Q: The target is an N-acetyltransferase from Pseudoalteromonas, possibly just one domain of it, and the binder is a 76-residue minibinder.

Target sequence: MSVLRPRAVFEEYEDGTFKLVMLEPSVALQDYEVVMRNQVRLRAFFKGIMNWPKADMTLAENTASLAHHQSEFEQREAFAFSVFKVPSGACIGSVYIDPSRSIEFDCELYFWLDEKELQLEQQLANTLCDWLLKEWGLSRVALVGRQIPLSDWLRDIKAQSLVYLS

Starting binder: MDKEEMKERFKRRFKRFMKRVEDSDDDDDDAEEVLFEAAQLKREYERFKDEVGEDDEALRFIANWLRAYMRQNRRR

This is the structural model for those sequences.
């Protein structure tokens, strides 16, 4: 099963450290603030993955982006979440569960956290992989740009496309 | 056109699109035309999927490529 086809879909998750909630426009101001104060680091990390965020991104543009993510979620095309720190409730990042461009994986997993929370990134990765396996039934998770270097990923998915097209 | 012919036609169009992507440069005009073509191919895939209810691994791979390309290259 190489397409994003979870056994079940969940709009929320919470443990003692993180609360994840479907990404949608009601958090637009909080999301915009954490995105823009981290914008240089985010552009660097996502370079070659997505062209985001642009330096002059407005709140209105961010709000529209969140509405798009919600639409994708509701259509079961991709699943994005806001990350909130427990117990403070602070918005500290986002998670993106995307369809895999590789037949060897069930999904591509992307996430980022506020600069003050970078020490939690490995914990979040472990939490997400466990959650996806146990509840979503997605066992082959591609952590692109983290466990799989981006250049290796791009080379590998290009090679697979040549096989499908031959 | 039967289902298998539709799939093969779609694969050929995607192969042509991939060639176009490989040959294009960072020129704004080329980038917009390629992005427009990607959107057209994705809409065609969605119609095919809706009409025949087909869940084919190769077609899904193609659709995911198009989605990722459009997301990465969307103008702001």
């Amino acid at each position: 099963m190489s397409v994003l086809r979870p056994r079940a879909v969940f709009e929320e998750y919470e443990d003692g450290t993180f609360k994840l909630v479907m990404l949608e426009p009601s958090v637009a101001l909080q999301d915009y603030e954490v995105v823009m104060r981290n914008q240089v680091r985010l552009r660097a990390f996502f370079k070659g993955i997505m062209n985001w965020p642009k330096a002059d991104m407005t709140l209105a543009e961010n709000t529209a982006s969140l509405a798009h993510h919600q639409s994708e979620f509701e259509q079961r095309e991709a699943f994005a979440f806001s990350v909130f720190k427990v117990p403070s409730g602070a918005c500290i990042g986002s998670v993106y569960i995307d369809p895999s461009r590789s037949i060897e994986f069930d999904c591509e997993l992307y996430f980022w956290l506020d600069e003050k929370e970078l020490q939690l990134e490995q914990q979040l990765a472990n939490t997400l992989c466990d959650w996806l396996l146990k509840e979503w039934g997605l066992s082959r998770v591609a952590l692109v740009g983290r466990q799989i270097p981006l250049s290796d990923w791009l080379r590998d998915i290009k090679a697979q496309s040549l096989v499908y097209l031959s | 056109m039967d289902k298998e012919e539709m799939k093969e036609r779609f694969k050929r169009r995607f192969k042509r699109f991939m060639k176009r992507v490989e040959d294009s440069d960072d020129d704004d005009d080329d980038a917009e035309e390629v992005l427009f073509e990607a959107a057209q191919l994705k809409r065609e895939y969605e119609r095919f999927k809706d009409e025949v209810g087909e869940d084919d691994e190769a077609l899904r791979f193609i659709a995911n490529w198009l989605r990722a390309y459009m997301r990465q290259n969307r103008r702001r």

Where is the site?

A: The binder lies mainly along its third helix, against the target's D98, P99 and R101, with E72 and E77 on one side and a helix bearing S161, Y164 and L165 on the other. Every structure and binding effect here is computed rather than measured.

Q: Characterise the effect of the binder edit F14→N on binding.

A: Unfavourable: predicted binding suffers. F14, in the first helix, rests against the target's L165, and with asparagine the complex cannot be modelled confidently. A small polar amide is probably a poor partner for that leucine.

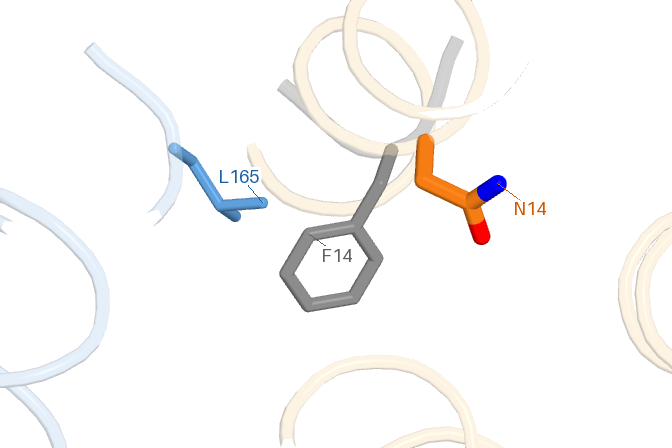
F14→N beside target L165, with the old side chain gray, the new one orange and target residues blue. Dashes in these pictures mark polar contacts in a single prediction; only those that persist from model to model count as bonds in the text.

Q: Would F61→N hurt how the binder sticks to the target?

A: Yes, it's predicted to hurt. In the third helix, F61 lies against the target's R101, S161 and Y164. Asparagine leaves the binder's placement uncertain, perhaps because it cannot cover that surface as a ring does.

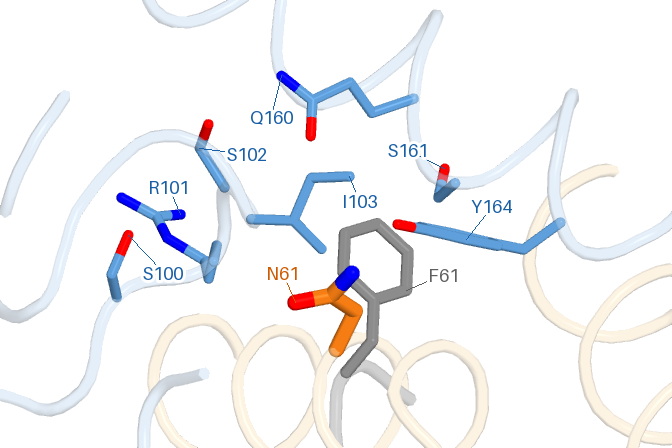
F61→N among target R101, I103, S161 and Y164.

Q: What does A68→T do to binding?

A: It greatly enhances predicted binding, and this variant becomes the working design. Threonine keeps this third-helix position against the target's R101 and adds a hydrogen bond to the backbone of P99. Binder W65 also gains a bond to the target's R101 backbone, and binder K15 and M18 reach target L162, though salt bridges to target R5 and from binder R67 disappear. A compact side chain with a hydroxyl seems to seat the helix well.

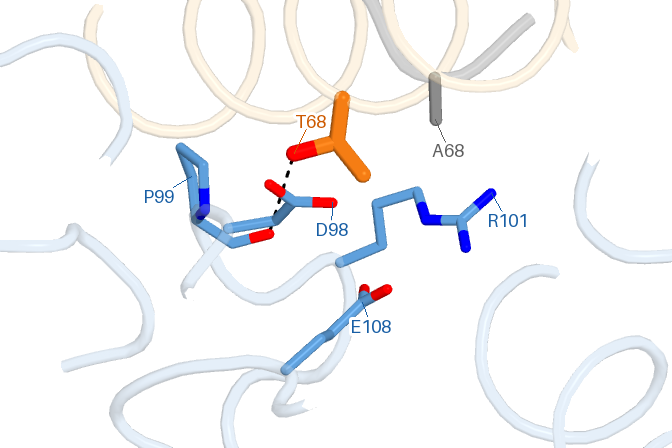
A68→T near target D98, P99 and R101.

Q: Briefly, how do I62→Y, N64→Y and R71→H together change binding?

A: They severely erode predicted binding. In the working design, these third-helix residues meet the target at L165 (I62), P99 (N64), and E72 and D98 (R71, through salt bridges). The variant has no dependable placement. Crowding by tyrosine or loss of charge could be responsible, but the edits cannot be separated.

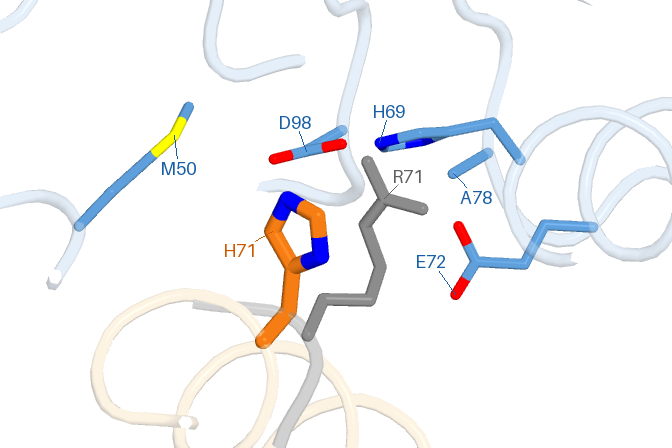
R71→H near target H69, E72 and D98.

Q: Which binds more strongly, E57→Q or the working design?

A: Neither; their predictions look equivalent, so E57 stays. Both side chains touch the target's M1 from the third helix, suggesting that the negative charge contributes little here.

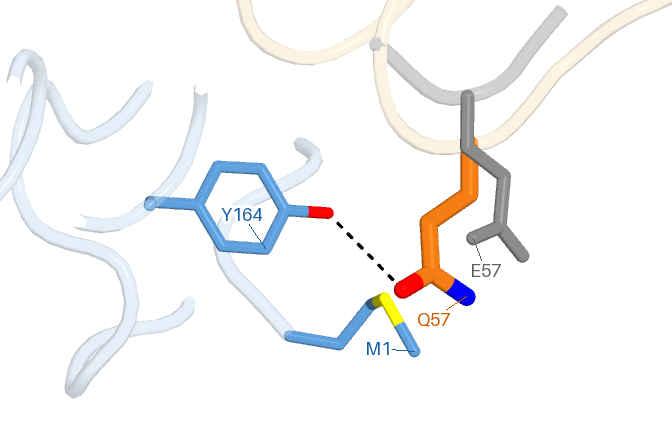
E57→Q with target M1 and Y164.

Q: How would you characterise T68→K?

A: Strongly unfavourable: predicted binding suffers badly, and no reliable arrangement emerges. Lysine removes the hydroxyl suited to the target's P99 backbone and puts a long, positive side chain beside its R101. Since alanine also lacks the hydroxyl yet still docks, size or charge is the likelier problem.

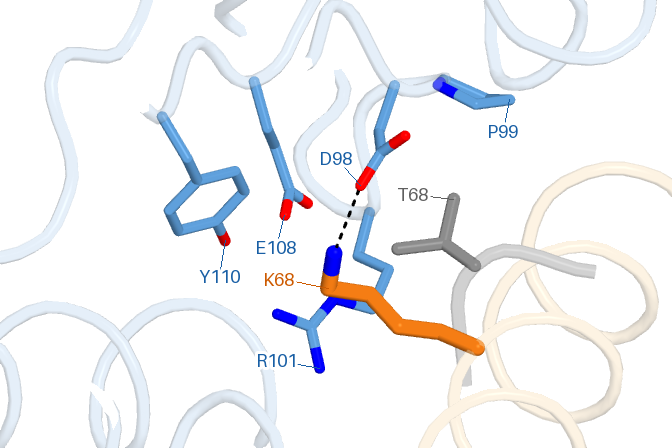
T68→K near target D98, P99, R101 and E108.

Q: Would M18→L hurt?

A: No, likely no real effect, and it isn't adopted. Methionine in the first helix touches the target's S161 and L162, whereas leucine keeps only L162. Either hydrophobic side chain appears adequate.

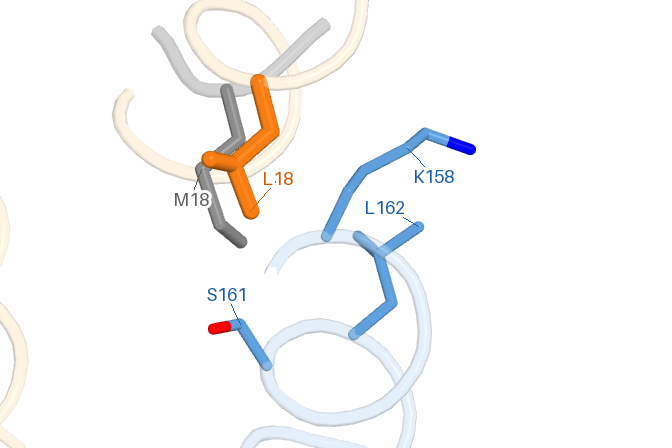
M18→L beside target S161 and L162.

Q: Explain what R74→L does.

A: It impairs predicted binding. From the binder's tail, R74 hydrogen-bonds to the target's H68. Leucine cannot make that bond and finds no lasting contact, which plausibly explains the decline. Binder M18 and Q72 also lose their hold on target L162 and I49, respectively.

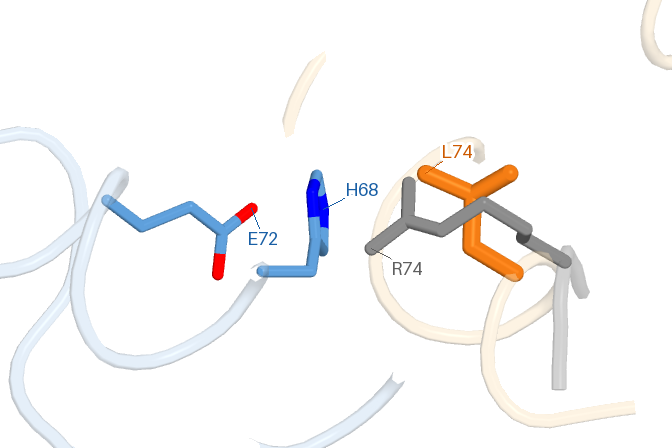
R74→L near target H68 and E72.

Q: How do K15→L, M18→L and N64→S change binding?

A: They leave predicted binding about as it is, and none is kept. L15 still touches the target's L162 and L165, though without lysine's bond to the L165 backbone. L18 lies against target S161 and L162, and S64 against P99. With these contacts largely preserved, the set seems interchangeable with the old one.

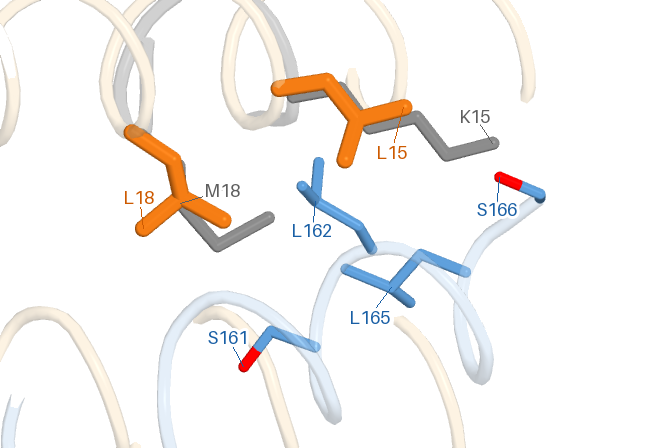
K15→L and M18→L along target S161, L162 and L165.

Q: Rank E57→V against the working design.

A: They look equivalent in predicted strength, so E57 remains. Valine trades the target's M1 for Y164, while binder K15 and M18 lose target L162. Acidic, neutral polar and hydrophobic side chains all seem acceptable at 57.

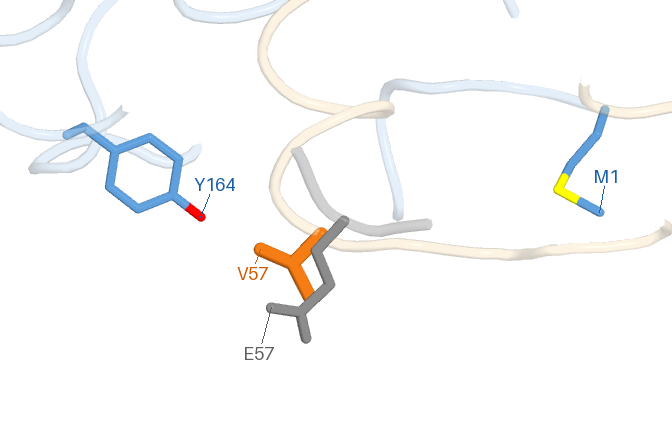
E57→V with target M1 and Y164.

Q: Characterise the effect of A58→Q.

A: Favourable: predicted binding improves, and the edit joins the working design. Alanine, early in the third helix, only grazes the target's Y164 and L165. Glutamine lies against both and hydrogen-bonds to the Y164 backbone, while binder K11 gains a bond to the L165 backbone. The extra reach and polar tip probably suit the exposed backbone at this helix end.

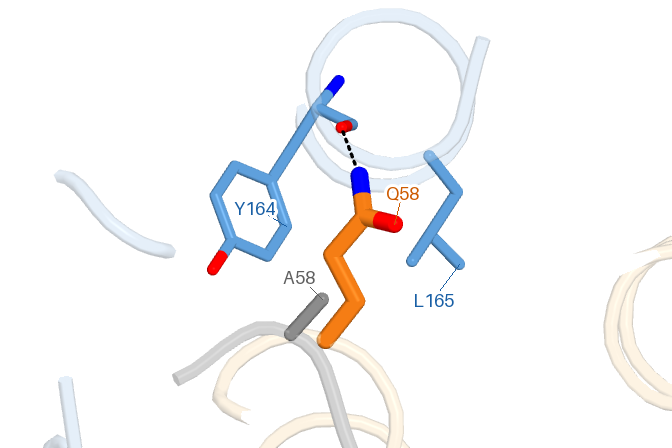
A58→Q beside target Y164 and L165.

Q: Would D28→E, E46→Y and F61→H together hurt?

A: No, little effect is predicted, and they aren't carried forward. Second-helix positions 28 and 46 make no persistent target contact before or after. H61 stays against the target's R101, I103 and Y164 and hydrogen-bonds to S161, though binder W65 loses its bond to the R101 backbone. Histidine's ring may preserve the coverage that asparagine lacks.

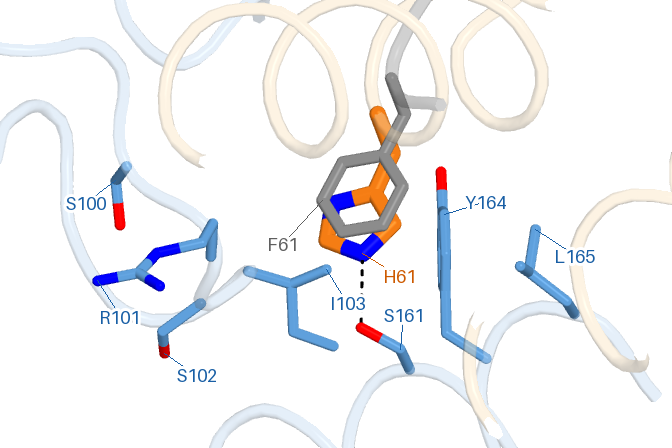
F61→H among target R101, I103, S161 and Y164.

Q: What do W65→R, R67→L, Y69→V and R74→F do to binding?

A: They sharply impair predicted binding, and the binder shifts on the target. R65 still reaches the target's R101 and I157 but lacks tryptophan's bond to S161. L67 touches target E77 without the former salt bridge, V69 loses a faint contact with R101, and F74 stays against H68. The first helix also sheds contacts. Placing arginine beside the target's R101 may be costly, but no single edit can be blamed.

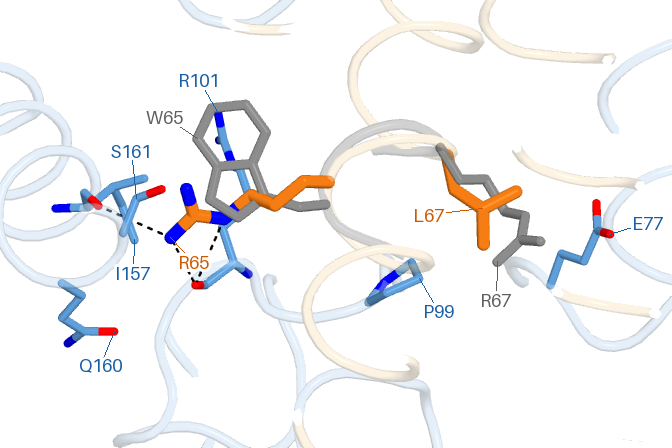
W65→R and R67→L with target E77, R101, I157 and S161.

Q: Briefly, how do K15→E, R67→G and R76→Y change binding?

A: They boost predicted binding, and all three enter the working design. The tail's R76 only brushes the target's K54, whereas tyrosine lies against S65 and H68 and hydrogen-bonds to S65. E15 keeps target L162 but loses L165, and G67 gives up the salt bridge to E77. The new tail contacts might outweigh those losses, though their share isn't isolated.

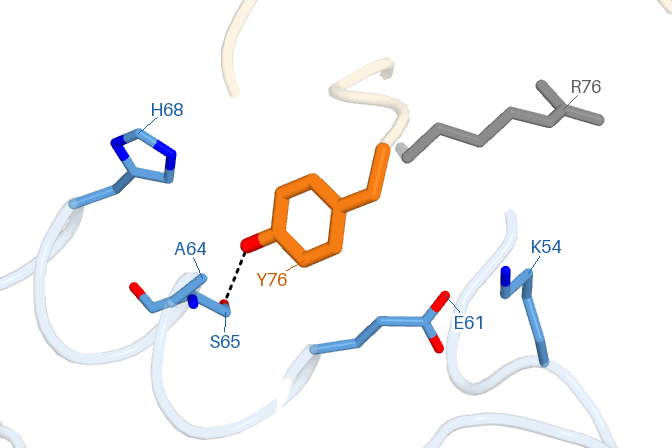
R76→Y near target K54, S65 and H68.

Q: Which binds more strongly, R71→A or the working design?

A: The working design is predicted to bind more strongly. R71 forms salt bridges with the target's E72 and D98 and touches A78, while alanine scarcely reaches E72. Binder W65 also loses its bond to the target's R101 backbone. This acidic patch appears to want a long, positive side chain.

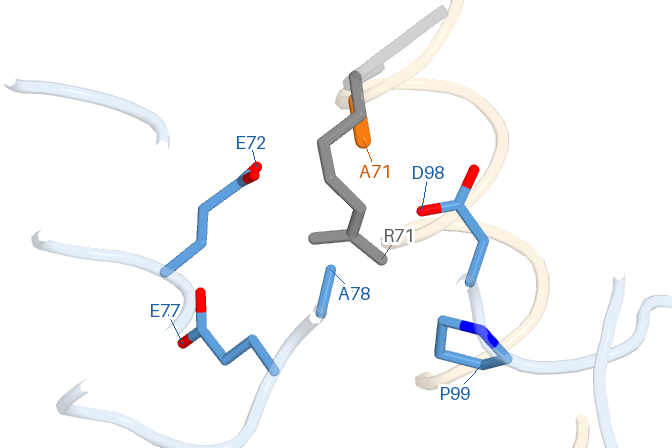
R71→A near target E72, A78 and D98.

Q: Characterise R60→Y, F61→Y and R71→N together.

A: Unfavourable: predicted binding suffers. Y60 replaces a like-charge encounter with the target's R5 by packing against it, and Y61 adds hydrogen bonds to S161 and the R101 backbone. However, N71 offers only a hydrogen bond to target E72 in place of the salt bridges. That loss fits the alanine result, although the tyrosines could contribute too.

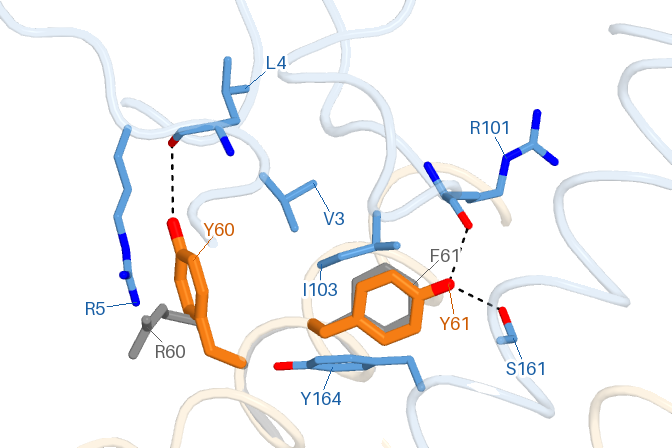
F61→Y and R60→Y with target R5, R101, S161 and Y164.

Q: Would K11→L, E15→T, T68→K and Y76→F hurt?

A: Yes, they're predicted to hurt badly, leaving no trustworthy placement. The replaced residues hydrogen-bond to the target's L165 backbone (K11), P99 backbone (T68) and S65 (Y76), while E15 touches its L162. T68→K is very damaging alone, so it may be sufficient explanation, and little can be learned about the others.

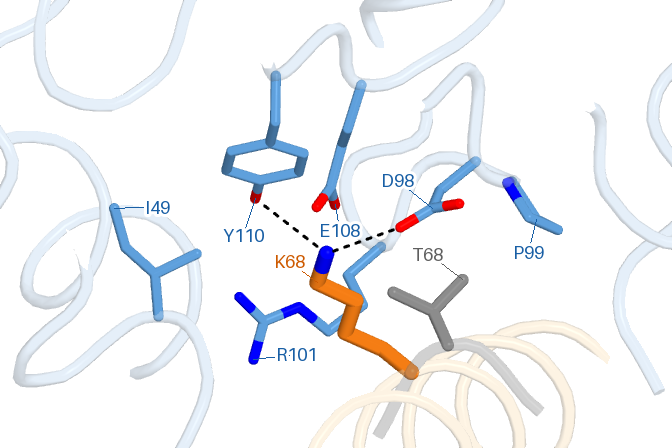
T68→K among target D98, P99, R101 and Y110.

Q: Explain what F10→L, E46→Y, G67→I and Y76→Q do.

A: They enhance predicted binding, and all are kept. I67 rests on the target's E77 and P99, where glycine has no steady contact. Y46 now hydrogen-bonds to target E77, and binder K42 gains a salt bridge to it. Q76 trades target S65 and H68 for K54, position 10 stays out of contact, and binder E15 and M18 lose target L162. Closer packing around E77 is a plausible cause, but no edit earns the credit alone; Y46 makes no such bond in its earlier combination.

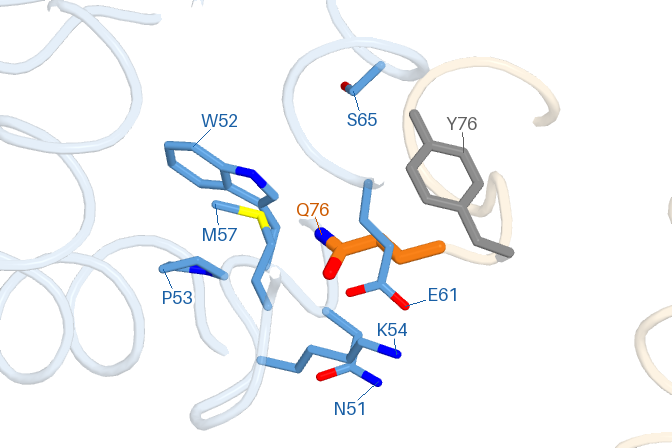
Y76→Q near target K54, M57 and S65.

Q: Which design is best overall?

A: This last variant, which has a confidently modelled interface and is predicted to bind far better than the start. It carries F10→L, K15→E, E46→Y, A58→Q, R67→I, A68→T and R76→Q.

Final binder: MDKEEMKERLKRRFERFMKRVEDSDDDDDDAEEVLFEAAQLKREYYRFKDEVGEDDEQLRFIANWLITYMRQNRRQ

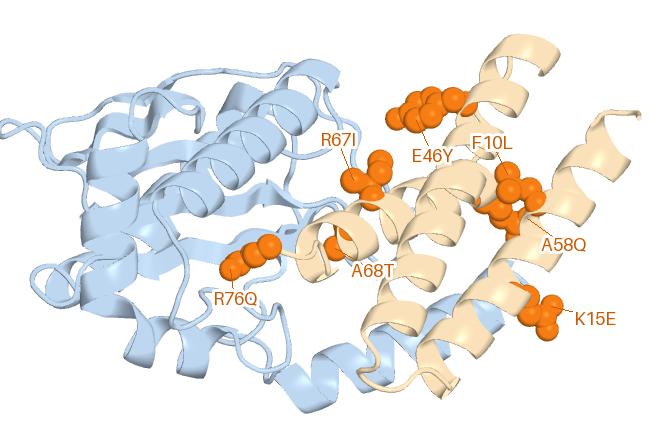
The final complex, with the target pale blue, the binder pale orange and side chains that differ from the start as orange spheres.

Q: What does this target want from a binder?

A: The predictions favour an interface carried by the third helix: a small hydroxyl-bearing threonine at 68 for the target's P99 backbone, arginine at 71 for its acidic D98 and E72, glutamine at 58 for its Y164 backbone, and a ring at 61 between its R101 and Y164. Binder F14 suits target L165, and binder R74 suits H68. Binder W65 against target R101 and S161, and binder I67, Y46 and K42 around target E77, belong to the best design, though their separate contributions are unresolved.

Binder positions 18 and 57 appear tolerant. The predictions argue against lysine at 68, asparagine at 14 or 61, leucine at 74, and removing the positive charge at 71.